The problem at this site is to cover a greasy, uneven surface whose edges are polar. The target is an ApeI dehydratase-like domain-containing protein from Gilvimarinus, possibly one domain of a longer chain. Its helices offer Val44, Val45, Ile47 and Ala48, and its strands offer Phe64, Leu67 and Phe72. Around them lie His34, Lys68 and Asn70, along with stretches of exposed backbone that can hydrogen-bond. A binder has to fill the hydrophobic ground without stranding polar groups.

Target sequence: MIALPPSIEYLDVSHERLLCEFDLQADHPCFSGHFDDLPVLAGVVQIAWVYQLARRHFNGSLIFSGLKSNKFQQLVRPPVRLRLQLDYQAEKGLIKFTYQSARGVTAKGAIAVQRHSVD

The binder is a 65-residue helical miniprotein. Its first helix lays Phe8, Phe12, Leu15, Ala18, Leu19 and Phe22 along the target. The second places Asp42 and Phe43 beside the target's Gly43 and Val44, and the third adds Leu53 and Tyr57 near His34 and Gly33.

Starting binder sequence: MRERVRRFFEEFRPLAVALFRFYYEGEPKLPREEAKRRVAEDFAGPAEERPELYEEYLELVREAV

Structure prediction before any mutation:
Amino acid sequence: MIALPPSIEYLDVSHERLLCEFDLQADHPCFSGHFDDLPVLAGVVQIAWVYQLARRHFNGSLIFSGLKSNKFQQLVRPPVRLRLQLDYQAEKGLIKFTYQSARGVTAKGAIAVQRHSVD
Amino acid sequence: MRERVRRFFEEFRPLAVALFRFYYEGEPKLPREEAKRRVAEDFAGPAEERPELYEEYLELVREAV
């Protein structure tokens, strides 16, 4: 699993919402599959980070079960500062996400999650 | 194929399958091969910018789904 950005700035954290920002440089491991030229932040990394942050900040028992929507609107190239907003709709089992850069919204969508029963 | 490409793909293989299902079974539904091409771009970025990298990921996607 690709590590989260090491210096995440948390702007708002609650049971149902996360707002954070972080800087990505070209040497971050998330670009390891793109090491030729002009690296691009892969869509798969962006979705994986949504799931990892949701487990960390909303509920550690969440299990990824699919996508409900997904639109990558702009390419993301390092160096870049991203803002990520997550909205957890626990009753629907959805986590909505929005990535933004200085150029505006770069990606948005929703992943589906399930809670495991714990004894 | 470059080994780092294969290792990166394997780390994200479950997500590749989920993205394929989203494109192929979703709304709007994409034809099967187009769904695979779209997953490859979710790894490589636009095919036109890095055609060799895109083709490497597309080969891996075709093997996985």
């Amino acid at each position: 699993m690709i590590a989260l950005p090491p210096s995440i700035e948390y702007l708002d954290v609650s049971h149902e919402r996360l707002l954070c920002e972080f800087d990505l440089q070209a040497d971050h491991p998330c670009f390891s599959g793109h090491f030729d030229d002009l690296p691009v932040l892969a869509g798969v990394v962006q979705i994986a980070w949504v799931y990892q942050l949701a487990r960390r900040h909303f509920n550690g028992s969440l299990i990824f079960s699919g996508l409900k929507s997904n639109k990558f609107q702009q390419l993301v190239r390092p160096p870049v500062r991203l803002r990520l907003q997550l909205d957890y709709q626990a009753e629907k089992g959805l986590i909505k996400f929005t990535y933004q850069s200085a150029r505006g919204v770069t990606a948005k969508g929703a992943i589906a999650v399930q809670r495991h029963s714990v004894d | 194929m470059r080994e780092r490409v294969r290792r990166f793909f394997e780390e994200f293989r479950p997500l590749a399958v989920a993205l394929f299902r989203f494109y192929y079974e979703g709304e709007p539904k994409l034809p099967r091969e187009e769904a695979k091409r779209r997953v490859a771009e979710d790894f490589a970025g636009p095919a036109e910018e890095r055609p060799e990298l895109y083709e490497e990921y597309l080969e891996l996607v075709r093997e996985a789904v």

Nobody has measured binding here: the structures and the effects of every substitution alike come from a prediction model. Each variant is compared with the incumbent, the best design so far, which at first is the starting binder.

According to the prediction, Leu19Ile + Phe22Leu makes the binder worse at holding the target, so the incumbent stays. Leu19 packs on the target's Leu67, and Ile19 adds Ile47. Phe22 lies over Leu67, Lys68, Ser69 and Asn70, and Leu22 gives up the last of these. The smaller, non-aromatic side chain at 22 may cover this edge less well, but the pair leaves the blame unassigned.

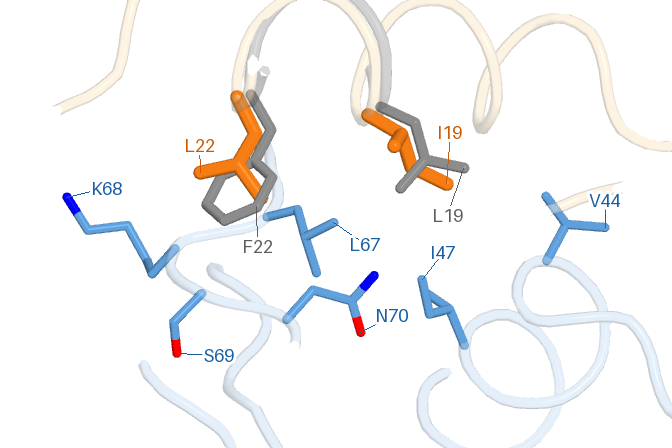
Close-up of Leu19Ile + Phe22Leu, with the old side chains gray, the new ones orange and the target's Val44, Ile47, Leu67, Lys68, Ser69 and Asn70 blue. Each close-up shows one of several predicted models, with close polar atoms joined by dashes; the text follows the consensus of the predictions, so the two can differ.

The Phe12Pro form of the binder is predicted to grip the target far less tightly, and it is dropped. In the incumbent, Phe12 sits mid-helix against the target's Ile2, Val44, Val45 and Ala48. With Pro12 the model finds no placement it can trust, so there are no new contacts to read. Proline disrupts helices, which is the likely reason.

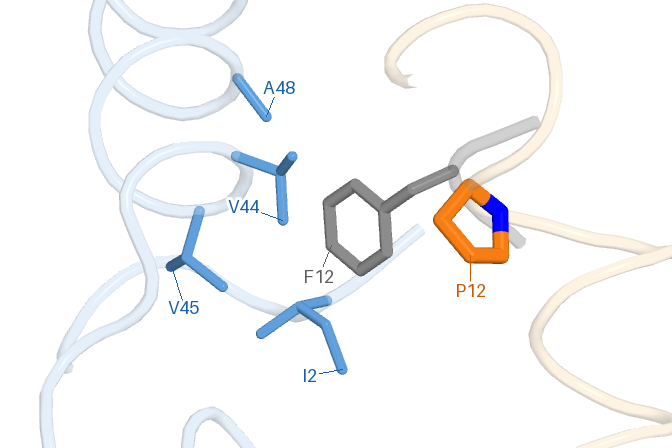
Close-up of Phe12Pro, the variant laid onto the earlier design's pose, with the target's Ile2, Val44, Val45 and Ala48.

The binder is altered by Asp42Thr. Its predicted grip on the target is thereby kept about as it was, and the incumbent is retained. Position 42, on the second helix, pairs backbone to backbone with the target's Gly43 and Val44, and Thr42 preserves that. Its side chain also reaches the target's Phe72, while the binder's Glu11 loses its contact with Met1 and its hydrogen bond to the backbone of Ile2. The gain and the losses may offset each other.

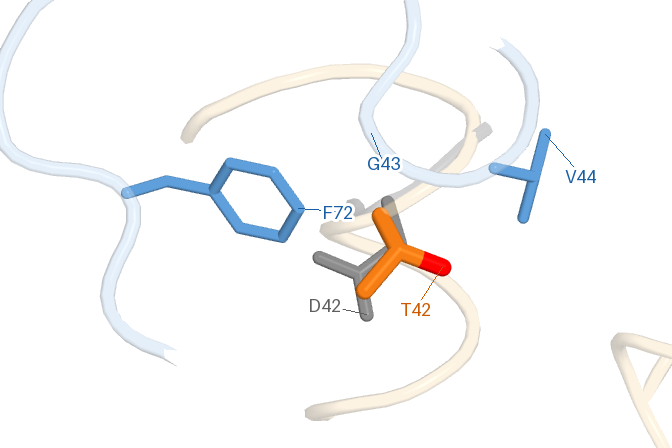
Close-up of Asp42Thr, with the target's Gly43, Val44 and Phe72.

According to the prediction, Tyr23Gln makes the binder neither clearly better nor clearly worse at holding the target, and the incumbent is unchanged. Tyr23 only grazes the target's Asn70, and Gln23 makes no lasting contact at all. With so little at stake at this position, a near-neutral result is unsurprising. Small shifts among the binder's other residues, such as Leu19 gaining Phe64 and Phe8 losing Val44, show no clear net effect.

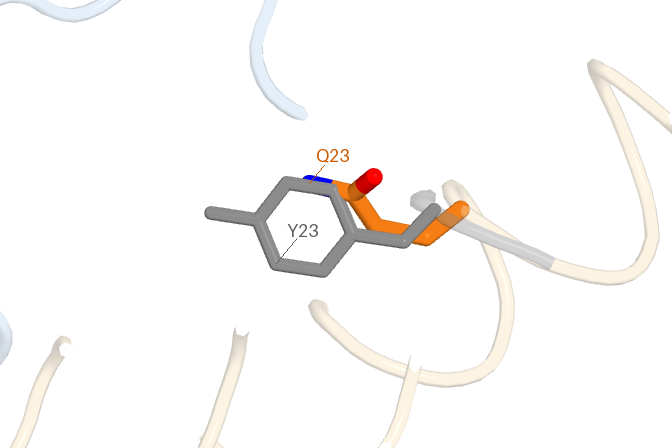
Close-up of Tyr23Gln, the old binder laid onto the new pose, with no target residue close enough to be drawn.

The Arg4Glu + Leu19Gln form of the binder is predicted to grip the target far less tightly, and it is not carried forward. Glu4 still packs on the target's Phe35, as Arg4 does. Leu19 rests firmly on Leu67, whereas Gln19 makes only glancing contact with Val44, Leu67 and Asn70. The binder's Leu15 also loses Val44. A polar side chain facing a greasy patch is a plausible cause, though the charge reversal at position 4 cannot be excluded.

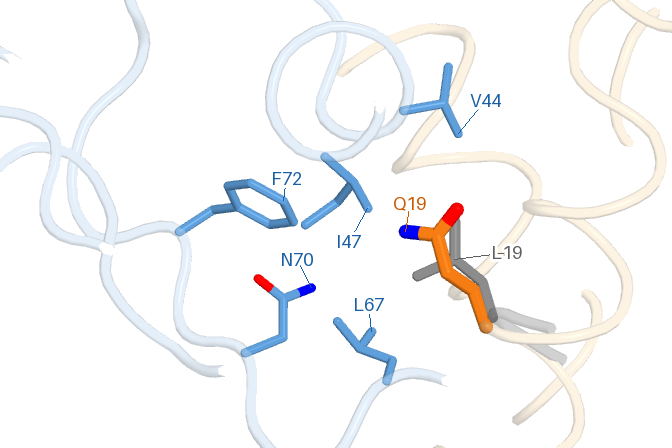
Close-up of Leu19Gln, from the variant that also carries Arg4Glu, with the target's Val44, Ile47, Leu67, Asn70 and Phe72.

The binder is altered by Phe43Tyr. Its grip on the target is, by the model's estimate, left about where it was, so the incumbent stands. Phe43 packs on the target's Val44 while its backbone hydrogen-bonds to His34, and Tyr43 does both as well. The two side chains share an aromatic ring, which probably explains why they are interchangeable here.

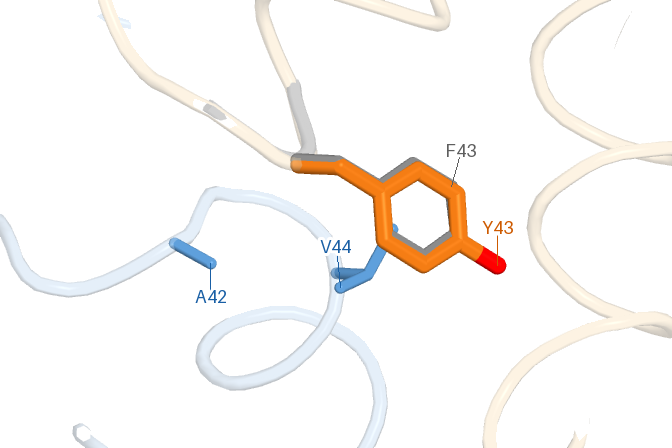
Close-up of Phe43Tyr, with the target's Ala42 and Val44.

According to the prediction, Ala44Thr makes the binder about as good at holding the target as before, and the incumbent stays. The binder's Ala44 barely reaches the target's His34, and Thr44 adds no more than a light touch on Val40. The binder's Phe8 loses Val44. Position 44 appears to sit at the margin of the interface, where a slightly larger side chain matters little.

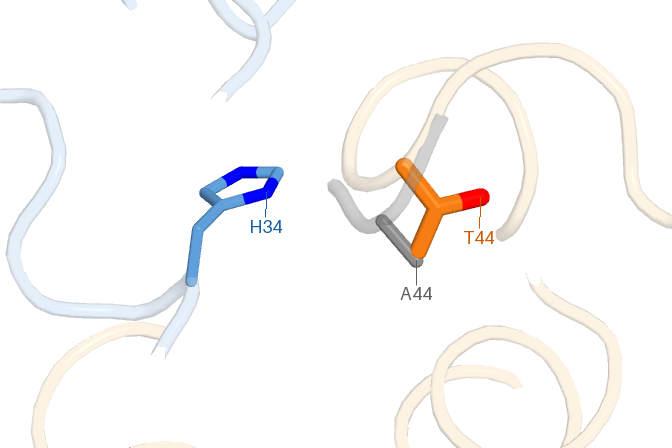
Close-up of Ala44Thr, with the target's His34.

The Phe12Leu + Asp42Leu form of the binder is predicted to grip the target more tightly, and it becomes the new incumbent. Leu12 keeps only Ile2 of the four target residues that Phe12 touched. Leu42 retains the backbone pairing with Gly43 and Val44 and now packs on Val44, Ile47, Leu67 and Phe72, where Asp42 had no side-chain packing. Replacing a charged group with a greasy one suits those neighbors, but the two substitutions were never separated, so the credit stays shared.

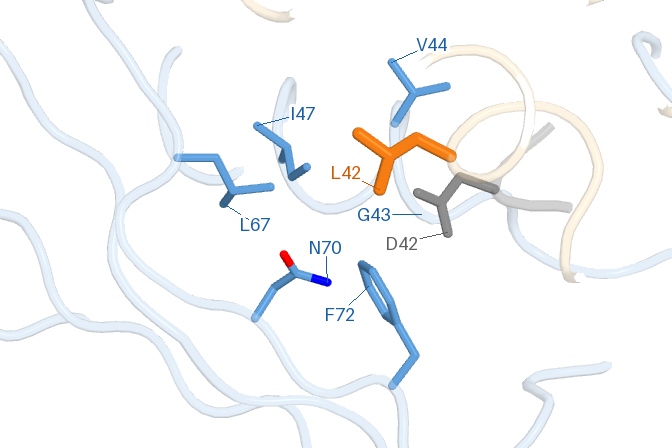
Close-up of Asp42Leu, from the variant that also carries Phe12Leu, with the target's Gly43, Val44, Ile47, Leu67, Asn70 and Phe72.

The binder is altered by Phe43Met. Its predicted grip on the target is thereby greatly loosened, and the incumbent is kept. Met43 still packs on the target's Val44, and its backbone still bonds to His34. Elsewhere, the binder's Leu42 loses Leu67, and Arg50 loses its hydrogen bond to His34. Methionine is hydrophobic but has no ring, so aromaticity may matter at 43; the direct contacts alone do not account for so large a drop.

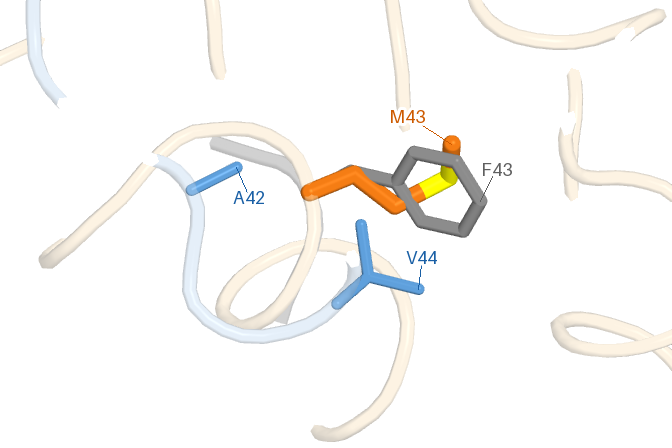
Close-up of Phe43Met, with the target's Ala42 and Val44.

According to the prediction, Phe22Leu makes the binder far worse at holding the target, so it is set aside. In this incumbent, Phe22 packs on the target's Gly66, Leu67 and Lys68. Leu22 shifts to Phe64, Ser65 and Gly66, giving up Leu67 and Lys68. The smaller side chain probably cannot cover the same ground. Here the substitution stands alone, which strengthens the suspicion raised when it was paired with Leu19Ile, although the rest of the binder has since changed.

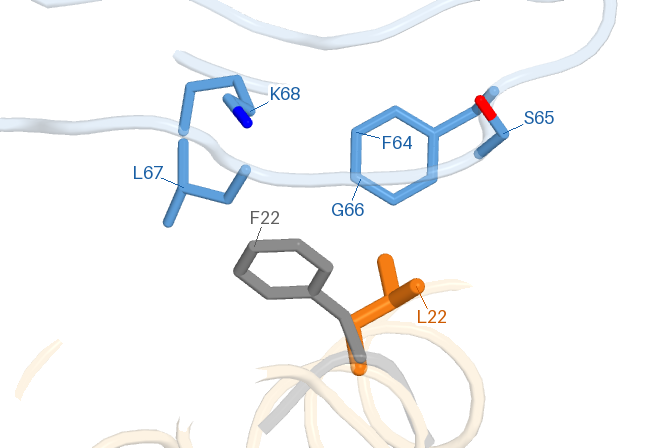
Close-up of Phe22Leu, with the target's Phe64, Ser65, Gly66, Leu67 and Lys68.

The Leu19Ile form of the binder is predicted to grip the target more tightly, and it is carried forward as the incumbent. Leu19 packs on the target's Phe64 and Leu67, while Ile19 is listed against Phe64 only. The contacts therefore do not explain the gain. What can be said is that isoleucine keeps the position hydrophobic and the same size, with its bulk branched closer to the backbone.

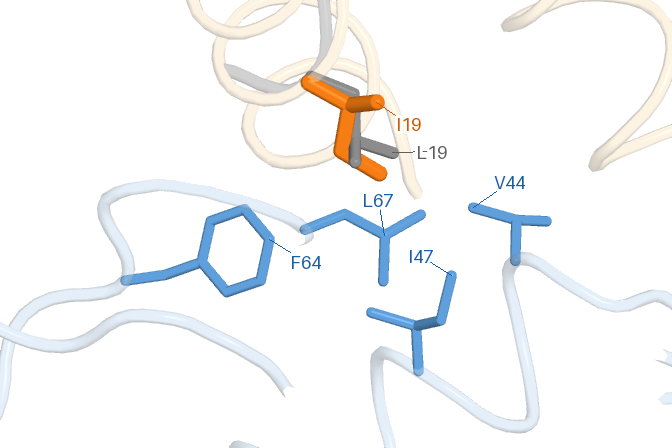
Close-up of Leu19Ile, with the target's Val44, Ile47, Phe64 and Leu67.

The binder is altered by Leu15Gly. Its grip on the target is thereby much loosened in the prediction, and the incumbent remains. Leu15 sits at the middle of the first helix, packed on the target's Val44, Ile47, Ala48 and Phe64. For Gly15 the model offers no dependable pose. Glycine removes the whole side chain and also makes a helix more flexible, and either effect could be responsible.

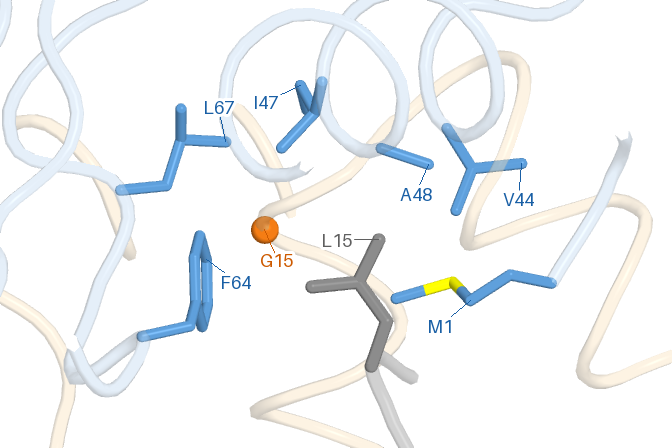
Close-up of Leu15Gly, the variant laid onto the earlier design's pose, with the target's Met1, Val44, Ile47, Ala48, Phe64 and Leu67.

According to the prediction, Leu42Ile + Phe43Asn makes the binder far worse at holding the target, and neither substitution is kept. Leu42 packs on Val44, Ile47, Leu67 and Phe72; Ile42 keeps only Phe72 of these, adds Gly43 and loses the backbone pairing with Val44. Asn43 still touches Val44 but no longer bonds to His34 through its backbone. Asparagine's polarity and missing ring probably suit position 43 poorly, yet the pair does not show which change costs more.

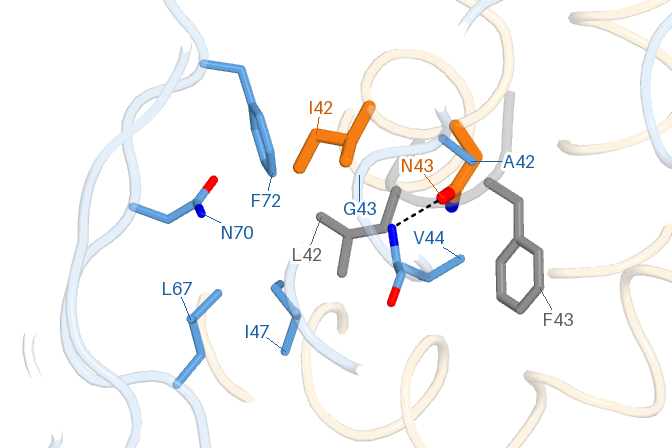
Close-up of Leu42Ile + Phe43Asn, with the target's Ala42, Gly43, Val44, Ile47, Leu67, Asn70 and Phe72.

The Val5Ile + Leu42Asn form of the binder is predicted to grip the target far less tightly, and the incumbent stays. Val5 merely brushes the target's Gly33, and Ile5 adds a light touch on Phe35. Asn42 loses the packing on Val44, Ile47, Leu67 and Phe72, keeping contact with Gly43 and gaining a side-chain hydrogen bond to the backbone of Val44. A polar group among greasy neighbors is the likelier culprit, though the pairing leaves some doubt.

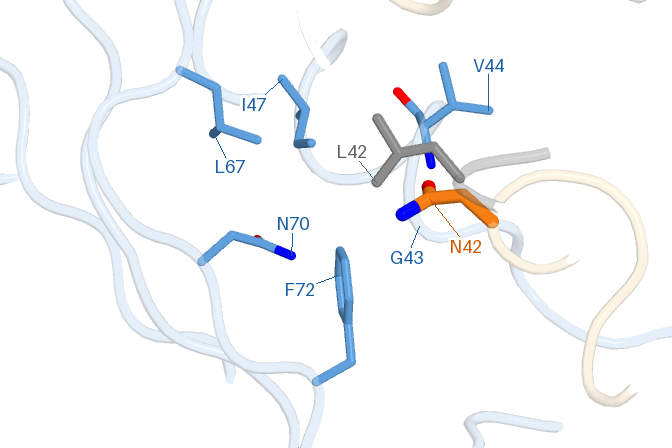
Close-up of Leu42Asn, from the variant that also carries Val5Ile, with the target's Gly43, Val44, Ile47, Leu67, Asn70 and Phe72.

The binder is altered by Glu49Phe. Its predicted grip on the target is thereby tightened, and this variant is the new incumbent. Glu49 lies in the loop before the third helix and has no stable partner in the preceding incumbent, though in the starting binder it forms a salt bridge with the target's Arg77. Phe49 packs on Leu38 and Leu75. A large hydrophobic side chain beside two leucines is a reasonable explanation.

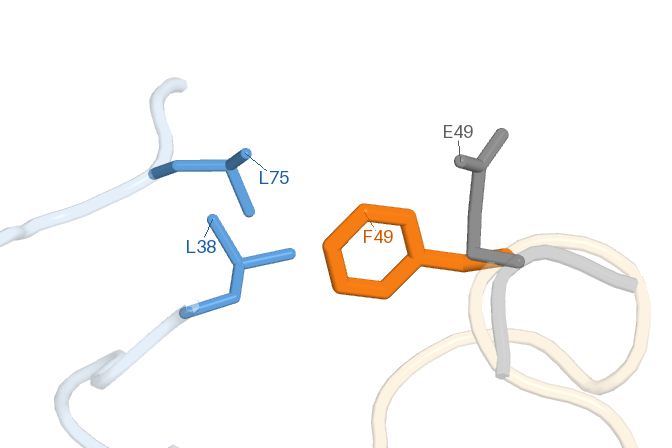
Close-up of Glu49Phe, with the target's Leu38 and Leu75.

According to the prediction, Leu42Trp makes the binder worse at holding the target, so leucine stays. Trp42 keeps the backbone pairing and all of Leu42's packing partners, and adds Gly43 and Asn70. Elsewhere, the binder's Glu11 loses its backbone bond to Met1 and its packing on Ile2. More contact at position 42 does not bring a better prediction; tryptophan's bulk may be too much for this spot.

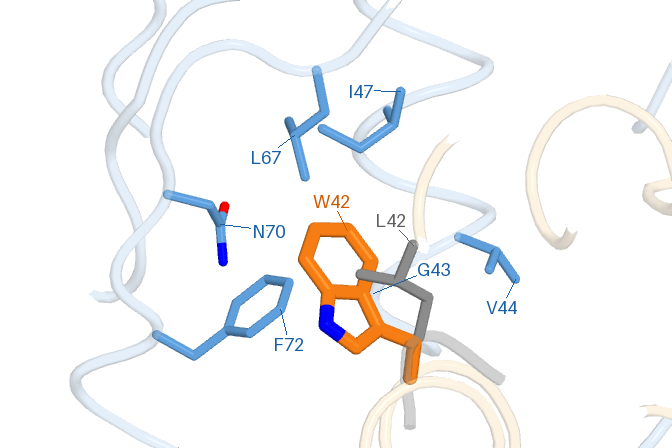
Close-up of Leu42Trp, with the target's Gly43, Val44, Ile47, Leu67, Asn70 and Phe72.

The Val39Ala + Arg50Asn form of the binder is predicted to grip the target far less tightly, and it is rejected. Neither Val39 nor Ala39 has a lasting contact with the target. Arg50 only skims Leu38, and Asn50 reaches nothing. The binder's Ile19, however, trades Phe64 and Leu67 for Val44. The direct contacts do not explain so large a loss, and the two substitutions cannot be told apart.

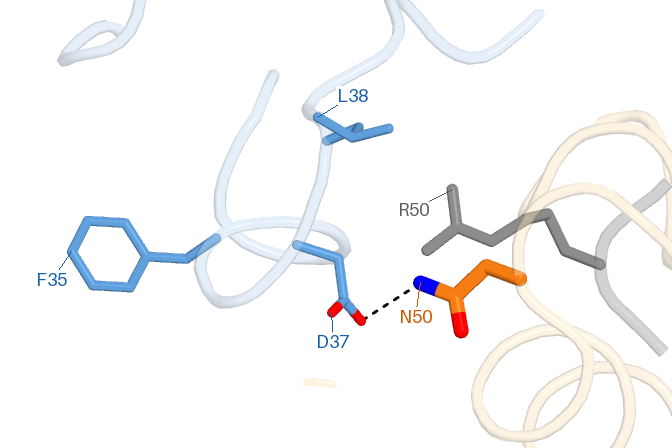
Close-up of Arg50Asn, from the variant that also carries Val39Ala, with the target's Phe35, Asp37 and Leu38.

The binder is altered by Leu42Tyr. Its grip on the target is thereby loosened, again as a prediction, and the incumbent holds. Tyr42 keeps the backbone pairing and the packing on Val44, Leu67 and Phe72, and gains Gly43 and a hydrogen bond to Asn70. It gives up Ile47, and the binder's Leu15 loses Phe64. The added hydrogen bond evidently does not compensate in the model; the larger, more polar side chain may fit this pocket less well than leucine.

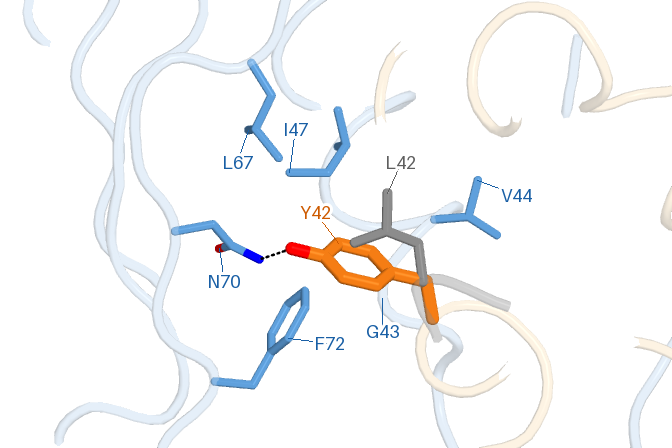
Close-up of Leu42Tyr, with the target's Gly43, Val44, Ile47, Leu67, Asn70 and Phe72.

According to the prediction, Ala18Phe + Ile19Val makes the binder far worse at holding the target, and the incumbent is unchanged. Phe18 packs on the target's Phe64, just as Ala18 does. Ile19 covers Phe64 and Leu67, but Val19 keeps only Phe64. Valine's smaller size may cost some coverage, and phenylalanine's bulk may crowd the helix, but the paired variant cannot say which matters.

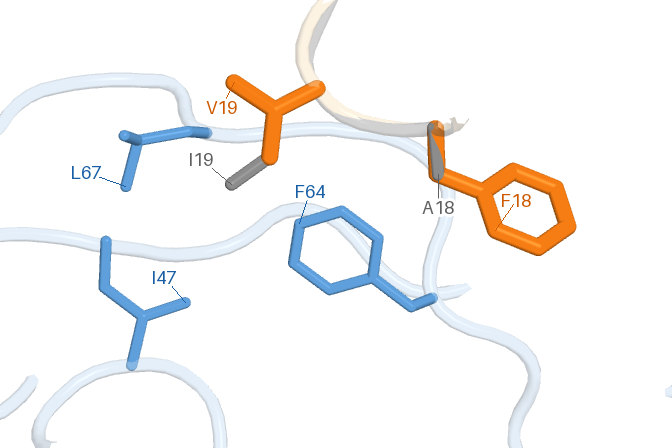
Close-up of Ala18Phe + Ile19Val, with the target's Ile47, Phe64 and Leu67.

The best design overall is therefore the starting binder with Phe12Leu, Asp42Leu, Leu19Ile and Glu49Phe. It is predicted to hold the target far better than the start does, and the model is confident of its interface.

Final binder sequence: MRERVRRFFEELRPLAVAIFRFYYEGEPKLPREEAKRRVAELFAGPAEFRPELYEEYLELVREAV

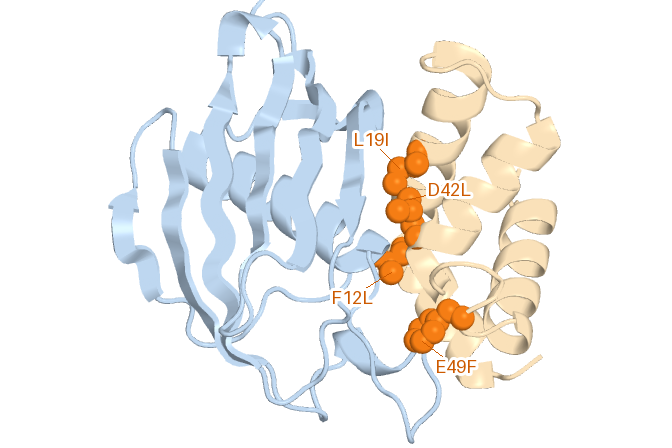
The whole final complex, with the target pale blue, the binder pale orange and the side chains that differ from the start shown as orange spheres.

What this target wants, as far as the predictions go, is a continuous hydrophobic face with side chains of the right size. On the binder's first helix, Leu15 sits against Val44, Ile47, Ala48 and Phe64, and glycine there is strongly disfavored. Position 19 favors isoleucine over leucine; glutamine and valine fared badly, but only alongside other substitutions. Position 22 favors phenylalanine over leucine near Leu67 and Lys68. Proline at 12 is to be avoided, while the value of leucine there remains tied to the change at 42.

On the second helix, position 42 meets both backbone and greasy side chains. Leucine is the favored choice: tryptophan and tyrosine each do worse alone, while isoleucine and asparagine do much worse in pairs. Threonine is about equal to the original aspartate, but it was tried only in the starting binder. Position 43 favors an aromatic residue: tyrosine matches phenylalanine in the starting binder, methionine later falls far behind, and asparagine fails in company with Leu42Ile. In the loop, phenylalanine at 49 is favored beside Leu38 and Leu75.

Positions 23 and 44 look tolerant, at least in the starting binder, so they offer little to gain from the changes tried. Val39 and Arg50 are best left together until each is tested alone, because their joint replacement is costly for reasons the contacts do not show. The broader lesson is that adding contacts or a hydrogen bond is not enough: at position 42, larger side chains gain both and are still predicted to bind less well than leucine.